Client: The target is an HTH araC/xylS-type domain-containing protein from an Opitutae bacterium.

Target sequence: MVGIIGTVRPYGDGELKWERDDEIGRAVSFIRKNFRKELAIADLIKVSRLNHRKLHRGFVELFGVAPMQFITRTRIEAACDDLLTTSKKLSDIAKENGFYDQSSFTQHFRRQMGITPLKYRKQKGFNYLNYFI

Starting nanobody, numbered sequentially: EVQLVESGGGLVQAGGSLRLFCAASGFPIIGYSMAWLRQAPGKRREWVALIYFQGITRYADSVKDRFTISRDNAKNTVSLQMNSLKPEDTAIYFCARVFPDKIDLWGQGTQVTVSS

Predicted structure:
Amino acid sequence: MVGIIGTVRPYGDGELKWERDDEIGRAVSFIRKNFRKELAIADLIKVSRLNHRKLHRGFVELFGVAPMQFITRTRIEAACDDLLTTSKKLSDIAKENGFYDQSSFTQHFRRQMGITPLKYRKQKGFNYLNYFI
Amino acid sequence: EVQLVESGGGLVQAGGSLRLFCAASGFPIIGYSMAWLRQAPGKRREWVALIYFQGITRYADSVKDRFTISRDNAKNTVSLQMNSLKPEDTAIYFCARVFPDKIDLWGQGTQVTVSS
């Protein structure tokens, strides 16, 4: 088993279930390795060998979000870490995490987090990290 | 159903080691960031360790170099190796699912008691 979790091979014709889970696992692994670069649904279709409909369904079933939303949330999570642990400029954080530019990054960040990246950094993300507590 | 179940807690002498496990069911752990938090008697819950989706790990200063978070995607588990334990590490330890910067699933916790 390489990187696919949460599935058990059913007896009989269970190969399809494992292959679908393996197929989503390939897409997830590809995102983990490449989220900082440009990614399109076509890339995920290629590495997973799923059509668009099956890819979308698999991500919604397993993660509750569409594949492109999964990528965006992954980028936002990495950016949150950079905002709290480095002094890098917002423009550098945006590009290094796969956003086209700072404007696009700020727009997506605000939509996902409810505040700007600059405000998140200044607050040290304290209000959100207190939910850990 | 979707749940996290912690295990491996217990009583251990200061200086000792303990390994906690968190079993996830109902979702594949590979797609999430995961965390360990703890709550000591009379204290607020605090984060201990975090493993991001992409694999980067972070630790609270109080446990850095003593604790190691890891995950086993094949077993769908997260673990916390705790070395050089101190009485102040005594707490209930919780496993949590994180996405992206908020906890959306908690375990019930496992007690760790470190005696002097």
């Amino acid at each position: 088993m390489v990187g696919i979790i949460g599935t058990v091979r059913p007896y009989g014709d269970g190969e399809l279930k494992w292959e679908r889970d393996d197929e989503i696992g390939r897409a997830v692994s590809f995102i983990r390795k490449n989220f900082r670069k440009e990614l399109a649904i076509a890339d995920l279709i290629k590495v997973s060998r799923l059509n668009h409909r099956k890819l979308h369904r698999g991500f919604v079933e397993l993660f509750g979000v569409a594949p492109m939303q999964f990528i965006t949330r992954t980028r936002i999570e990495a950016a949150c870490d950079d905002l709290l642990t480095t002094s890098k400029k917002l423009s550098d954080i945006a590009k290094e995490n796969g956003f086209y530019d700072q404007s696009s990054f700020t727009q997506h960040f605000r939509r996902q987090m409810g505040i700007t990246p600059l405000k998140y950094r200044k607050q040290k993300g304290f209000n959100y990290l207190n939910y850990f507590i | 159903e979707v749940q996290l179940v912690e295990s491996g807690g217990g009583l251990v002498q200061a200086g000792g080691s303990l390994r906690l496990f968190c079993a996830a069911s109902g979702f594949p752990i590979i797609g999430y960031s995961m965390a360990w938090l703890r709550q000591a008697p009379g204290k607020r819950r605090e984060w201990v360790a975090l493993i991001y989706f992409q694999g980067i790990t972070r630790y609270a200063d109080s446990v850095k170099d003593r604790f190691t978070i890891s995950r086993d995607n094949a077993k769908n588990t997260v673990s916390l190796q705790m070395n050089s334990l101190k009485p102040e590490d005594t707490a209930i330890y919780f496993c949590a699912r994180v996405f992206p910067d908020k906890i959306d699933l908690w375990g019930q916790g496992t007690q760790v008691t470190v005696s002097s």

Consultant: Every structure and binding effect we discuss is computed, not measured.

Client: The first trial swaps the nanobody's glutamine 54 to isoleucine and threonine 57 to lysine, both in CDR2. How does it fare?

Consultant: It ranks far better and becomes the current lead. Gln54 lay against the target's Phe35; Ile54 keeps that contact and reaches Ala78, plausibly because a hydrocarbon suits these nonpolar neighbours. The binder shifts, and its Phe53 backbone gains a hydrogen bond to the target's Glu77. Position 57 makes no lasting contact either way, though neither swap can be credited alone.

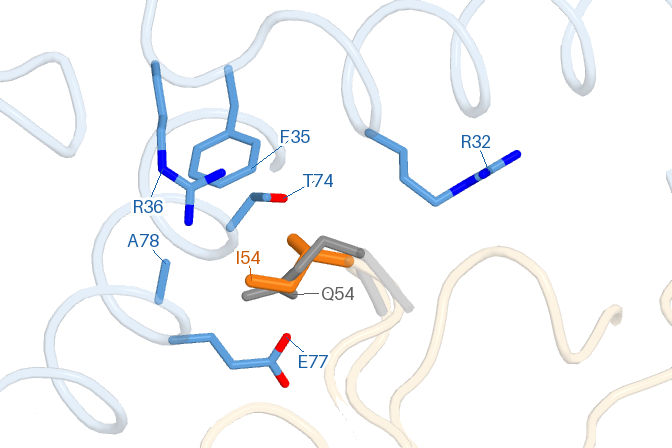
Glutamine 54 to isoleucine near the target's Phe35 and Ala78, with the old side chain gray, the new one orange and target residues blue. Only one of the repeated predictions is pictured each time, with dashes for its possible hydrogen bonds; some don't hold up in repeat predictions, and the text doesn't count them.

Client: What about isoleucine 54 to asparagine?

Consultant: That is predicted to be strongly deleterious. No reliable binding arrangement emerges. A short, polar amide probably cannot cover the target's Phe35 and Ala78 as isoleucine does.

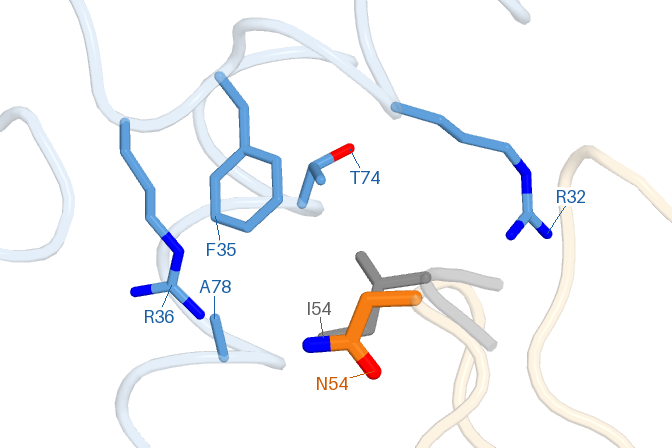
Isoleucine 54 to asparagine, beside the target's Phe35 and Ala78.

Client: And serine 33 to aspartate, in CDR1?

Consultant: It ranks far worse, leaving the binder's placement uncertain. Ser33 hydrogen-bonds to the target's Glu77, so aspartate would likely replace a donor with a repelling negative charge.

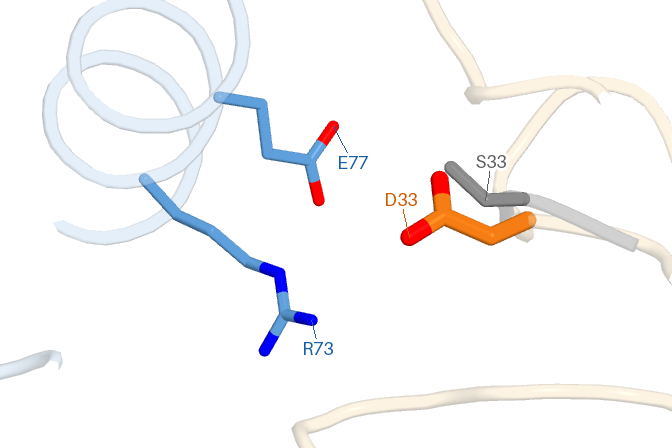
Serine 33 to aspartate, with the target's Arg73 and Glu77.

Client: How does isoleucine 54 to aspartate do?

Consultant: The predicted effect is strongly deleterious, again without a dependable pose. Like asparagine, aspartate seems too short and polar for the target's Phe35 and Ala78, and burying its charge would be costly.

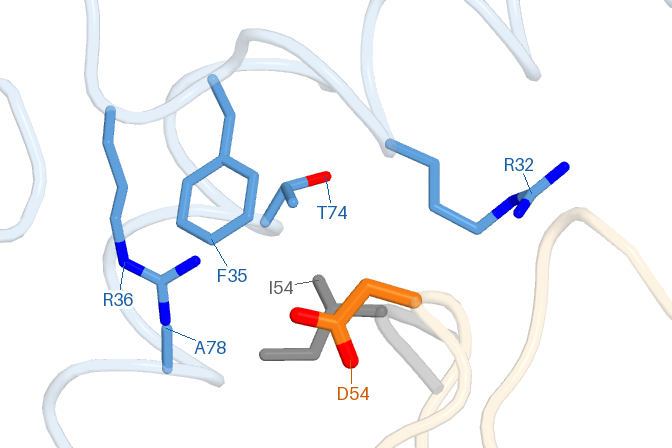
Isoleucine 54 to aspartate, laid onto the current lead's pose near the target's Phe35 and Ala78.

Client: Suppose CDR1 takes glycine 31 to serine and tyrosine 32 to arginine.

Consultant: The pair ranks far worse, and its docking is unresolved. Gly31 only grazes the target's Val28, Phe63 and Phe70, while Tyr32 rests against Phe63 and hydrogen-bonds to the Leu62 backbone. Crowding at 31 or losing the ring at 32 could be responsible.

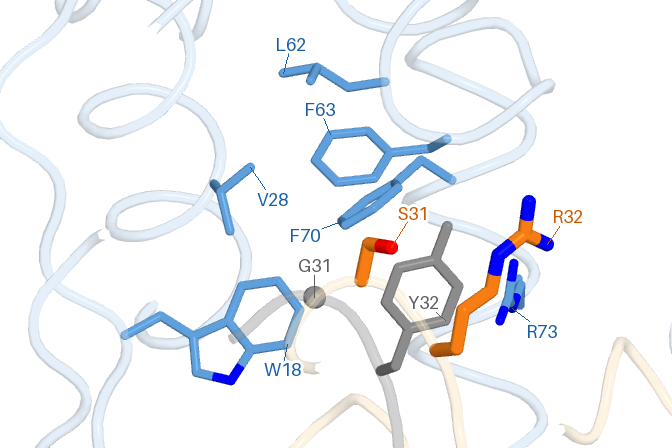
Glycine 31 to serine and tyrosine 32 to arginine, near the target's Val28, Leu62, Phe63 and Phe70.

Client: What happens with phenylalanine 53 to serine, in CDR2?

Consultant: It is predicted to be deleterious. The ring nestled among the target's Val28, Arg32, Phe70 and Thr74. In a shifted pose, serine hydrogen-bonds to Glu77, and its backbone to Arg32 and Glu77, but these bonds apparently cannot replace the buried nonpolar surface.

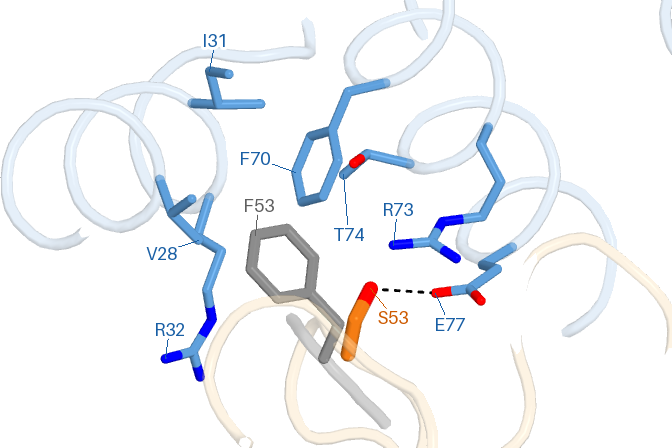
Phenylalanine 53 to serine, among the target's Val28, Arg32, Phe70, Thr74 and Glu77.

Client: Next is tyrosine 52 to threonine in CDR2, with valine 98 to isoleucine in CDR3.

Consultant: Together they rank worse. Tyr52 lay along the target's Glu77 and Asp81, hydrogen-bonding to the latter; threonine merely brushes Glu77. Position 98 trades contact with the target's Phe132 for a faint touch on Leu129. The binder moves, bringing its Phe99 against the target's Phe63 and Val65. Lost reach at 52 may matter, but either swap could contribute.

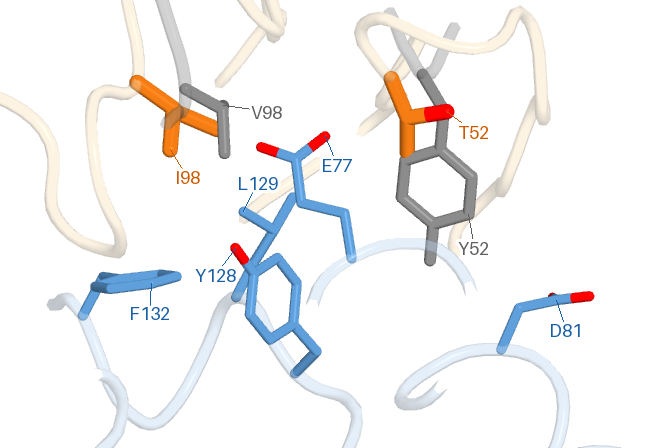
Tyrosine 52 to threonine and valine 98 to isoleucine, with the target's Glu77, Asp81, Leu129 and Phe132.

Client: And serine 33 to aspartate combined with tyrosine 52 to tryptophan?

Consultant: This ranks far worse, with no trustworthy pose. Both original residues contact the target's Glu77. Asp33 was just as damaging alone, so we learn little about tryptophan.

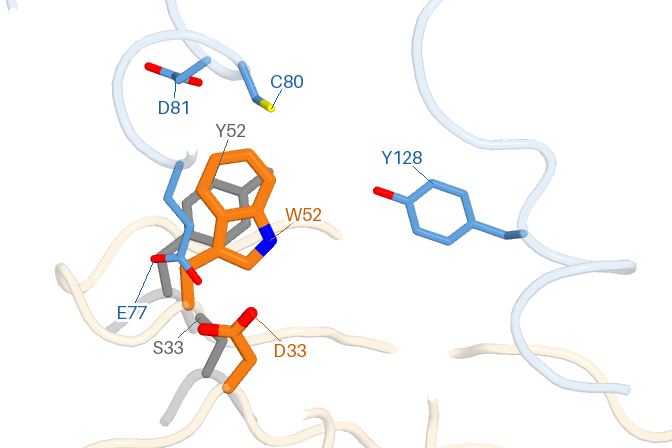
Serine 33 to aspartate and tyrosine 52 to tryptophan, near the target's Glu77 and Asp81.

Client: What does isoleucine 30 to aspartate do in CDR1?

Consultant: It is predicted to be beneficial, and this design becomes the current lead. Ile30 leaned on the target's Val28. Asp30 instead forms salt bridges with Arg20 and Arg32, and its backbone hydrogen-bonds to Arg32. The pose adjusts, and the binder's Asn76 meets the target's Trp18. Aspartate probably suits this spot because its neighbours are positive.

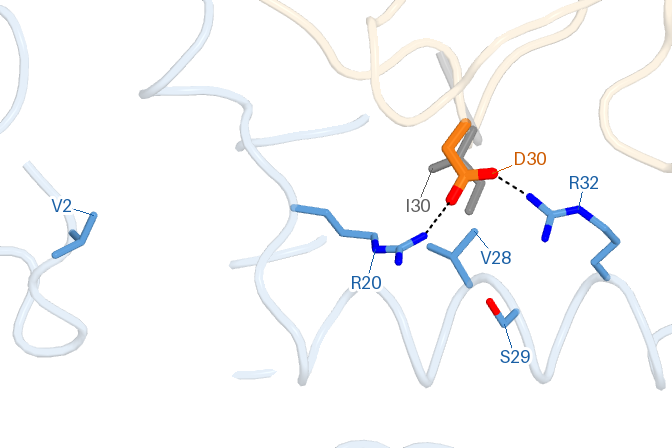
Isoleucine 30 to aspartate, with the target's Arg20, Val28 and Arg32.

Client: Nearby in that loop, how about proline 28 to threonine?

Consultant: The variant ranks worse. Proline sat against the target's Trp18, Leu62 and Phe63, whereas threonine finds no stable partner. The binder's Asp30 also loses its salt bridge to Arg20, and the backbones of Asp30 and Phe53 lose their bonds to Arg32. Proline's rigid ring may both cover the nonpolar patch and position the loop.

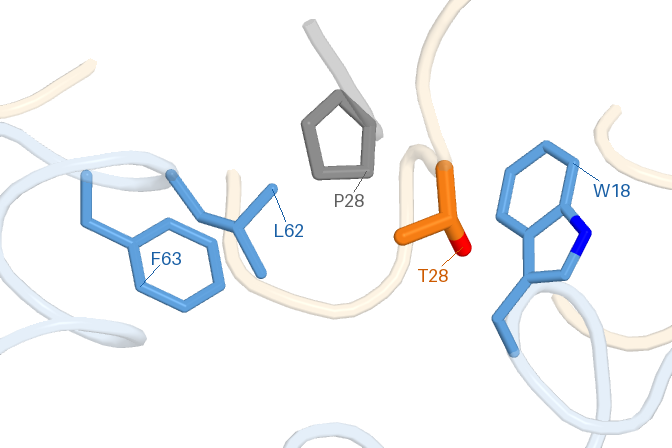
Proline 28 to threonine, facing the target's Trp18, Leu62 and Phe63.

Client: And phenylalanine 99 to lysine, in CDR3?

Consultant: It ranks better and takes over as the current lead. The local contacts don't explain why: phenylalanine lay against the target's Arg73, and lysine puts a like charge near it. The benefit may arise elsewhere, as the binder's Tyr52 regains its hydrogen bond to Asp81, Arg58 meets Thr85 and Pro100 meets Ile76. Meanwhile, its Asp30 lets go of Arg20, and Ile56 of Asp81.

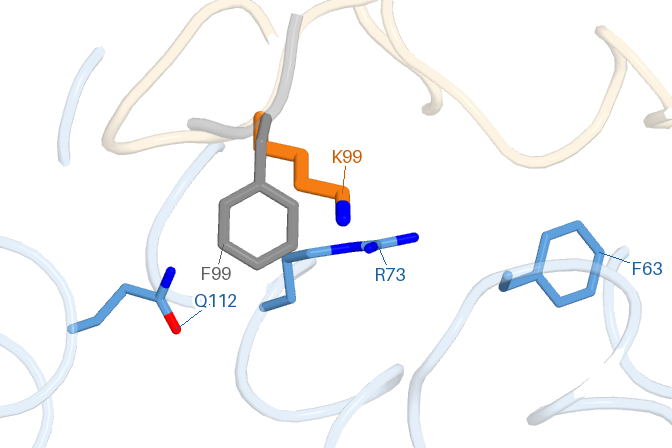
Phenylalanine 99 to lysine, near the target's Phe63, Arg73 and Gln112.

Client: What of glycine 31 to arginine, with tyrosine 59 to valine in CDR2?

Consultant: The combination is predicted to be deleterious. Where glycine skimmed the surface, Arg31 forms a salt bridge with the target's Asp22, bonds to the Arg20 backbone and contacts Val28. But the binder shifts: its Pro28 leaves Leu62 and Phe63 for Gly6 and Arg20, and Ser33 loses Glu77, although Asp30 recovers Arg20. Position 59 has no persistent contact before or after. The new contacts seem not to repay those displaced.

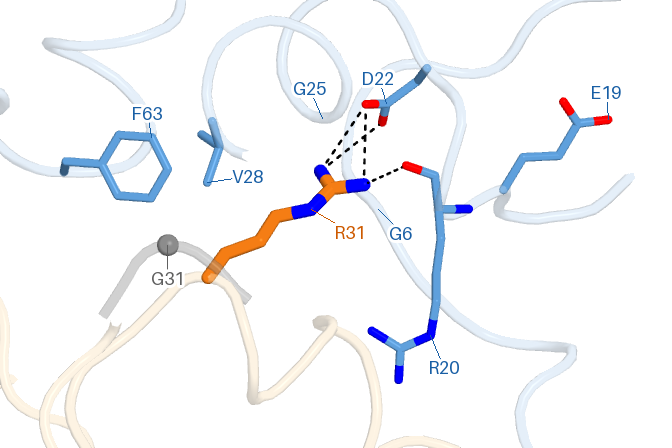
Glycine 31 to arginine, with the target's Arg20, Asp22, Val28 and Phe63.

Client: How does arginine 58 to valine fare, in CDR2?

Consultant: It ranks far worse, and no convincing complex is predicted. Arg58 forms a salt bridge with the target's Asp81 and touches Thr85. Valine lacks both the charge and the length, which likely explains the drop.

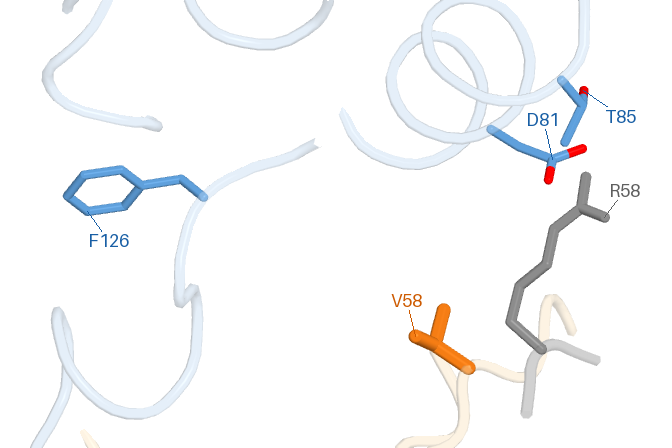
Arginine 58 to valine, beside the target's Asp81 and Thr85.

Client: And alanine 35 to serine, at the end of CDR1?

Consultant: That is predicted to be neutral, so the current lead stays. Neither residue consistently touches the target, and the added hydroxyl appears to matter little.

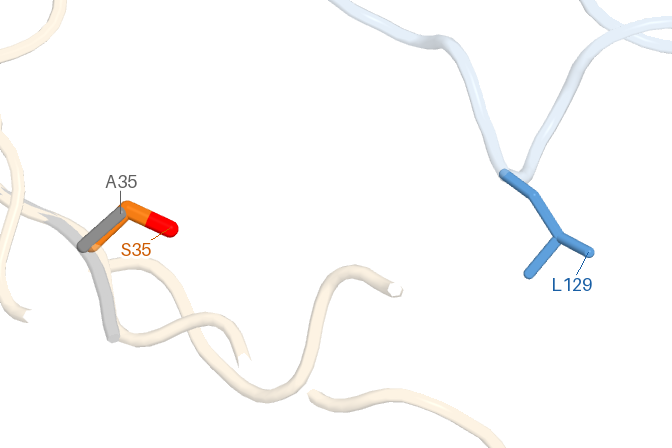
Alanine 35 to serine, with the target's Leu129.

Client: What about glycine 31 to arginine alone?

Consultant: It ranks far worse, with no settled pose. Glycine lies close to the target's Val28, Phe63, Phe70 and Arg73, probably leaving little room for a long, charged side chain. The contacts don't explain why the loss was milder alongside Val59.

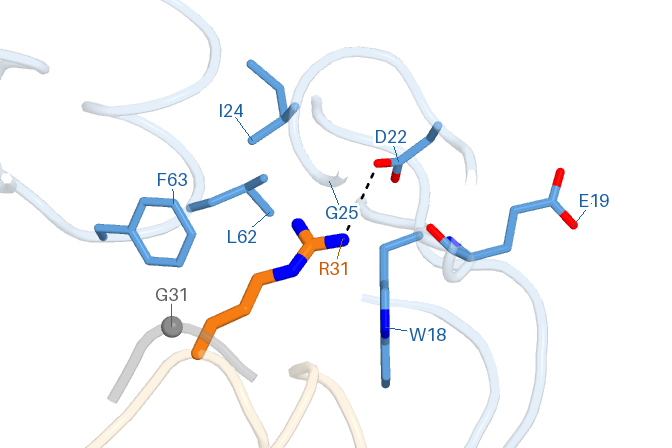
Glycine 31 to arginine, near the target's Asp22, Leu62 and Phe63.

Client: Which design comes out on top?

Consultant: The one carrying Asp30, Ile54, Lys57 and Lys99. It ranks far better than the start, with a confidently predicted interface.

Final sequence: EVQLVESGGGLVQAGGSLRLFCAASGFPIDGYSMAWLRQAPGKRREWVALIYFIGIKRYADSVKDRFTISRDNAKNTVSLQMNSLKPEDTAIYFCARVKPDKIDLWGQGTQVTVSS

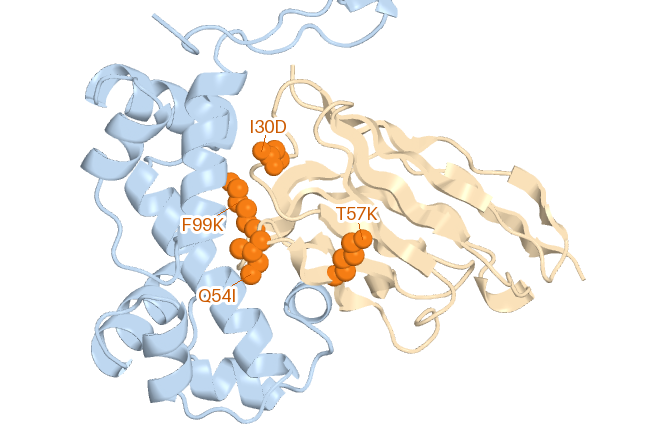
The final complex, with the target pale blue, the binder pale orange and side chains that differ from the start as orange spheres.

Client: So what does this target want from a binder?

Consultant: The predictions favor nonpolar contacts flanked by matched charges. On the binder, that means proline at 28 against the target's Leu62 and Phe63, an aromatic ring at 53 against Val28 and Phe70, and a hydrophobic residue at 54 against Phe35 and Ala78. They favor aspartate at 30 for the target's Arg32, serine at 33 for Glu77, and arginine at 58 for Asp81. Lysine is preferred to phenylalanine at 99, for unclear reasons. Tyr32 and Tyr52 look worth keeping, though neither was swapped alone. The predictions disfavor bulk at 31, negative charge at 33, short polar residues at 53 or 54, and giving up the long, positive side chain at 58.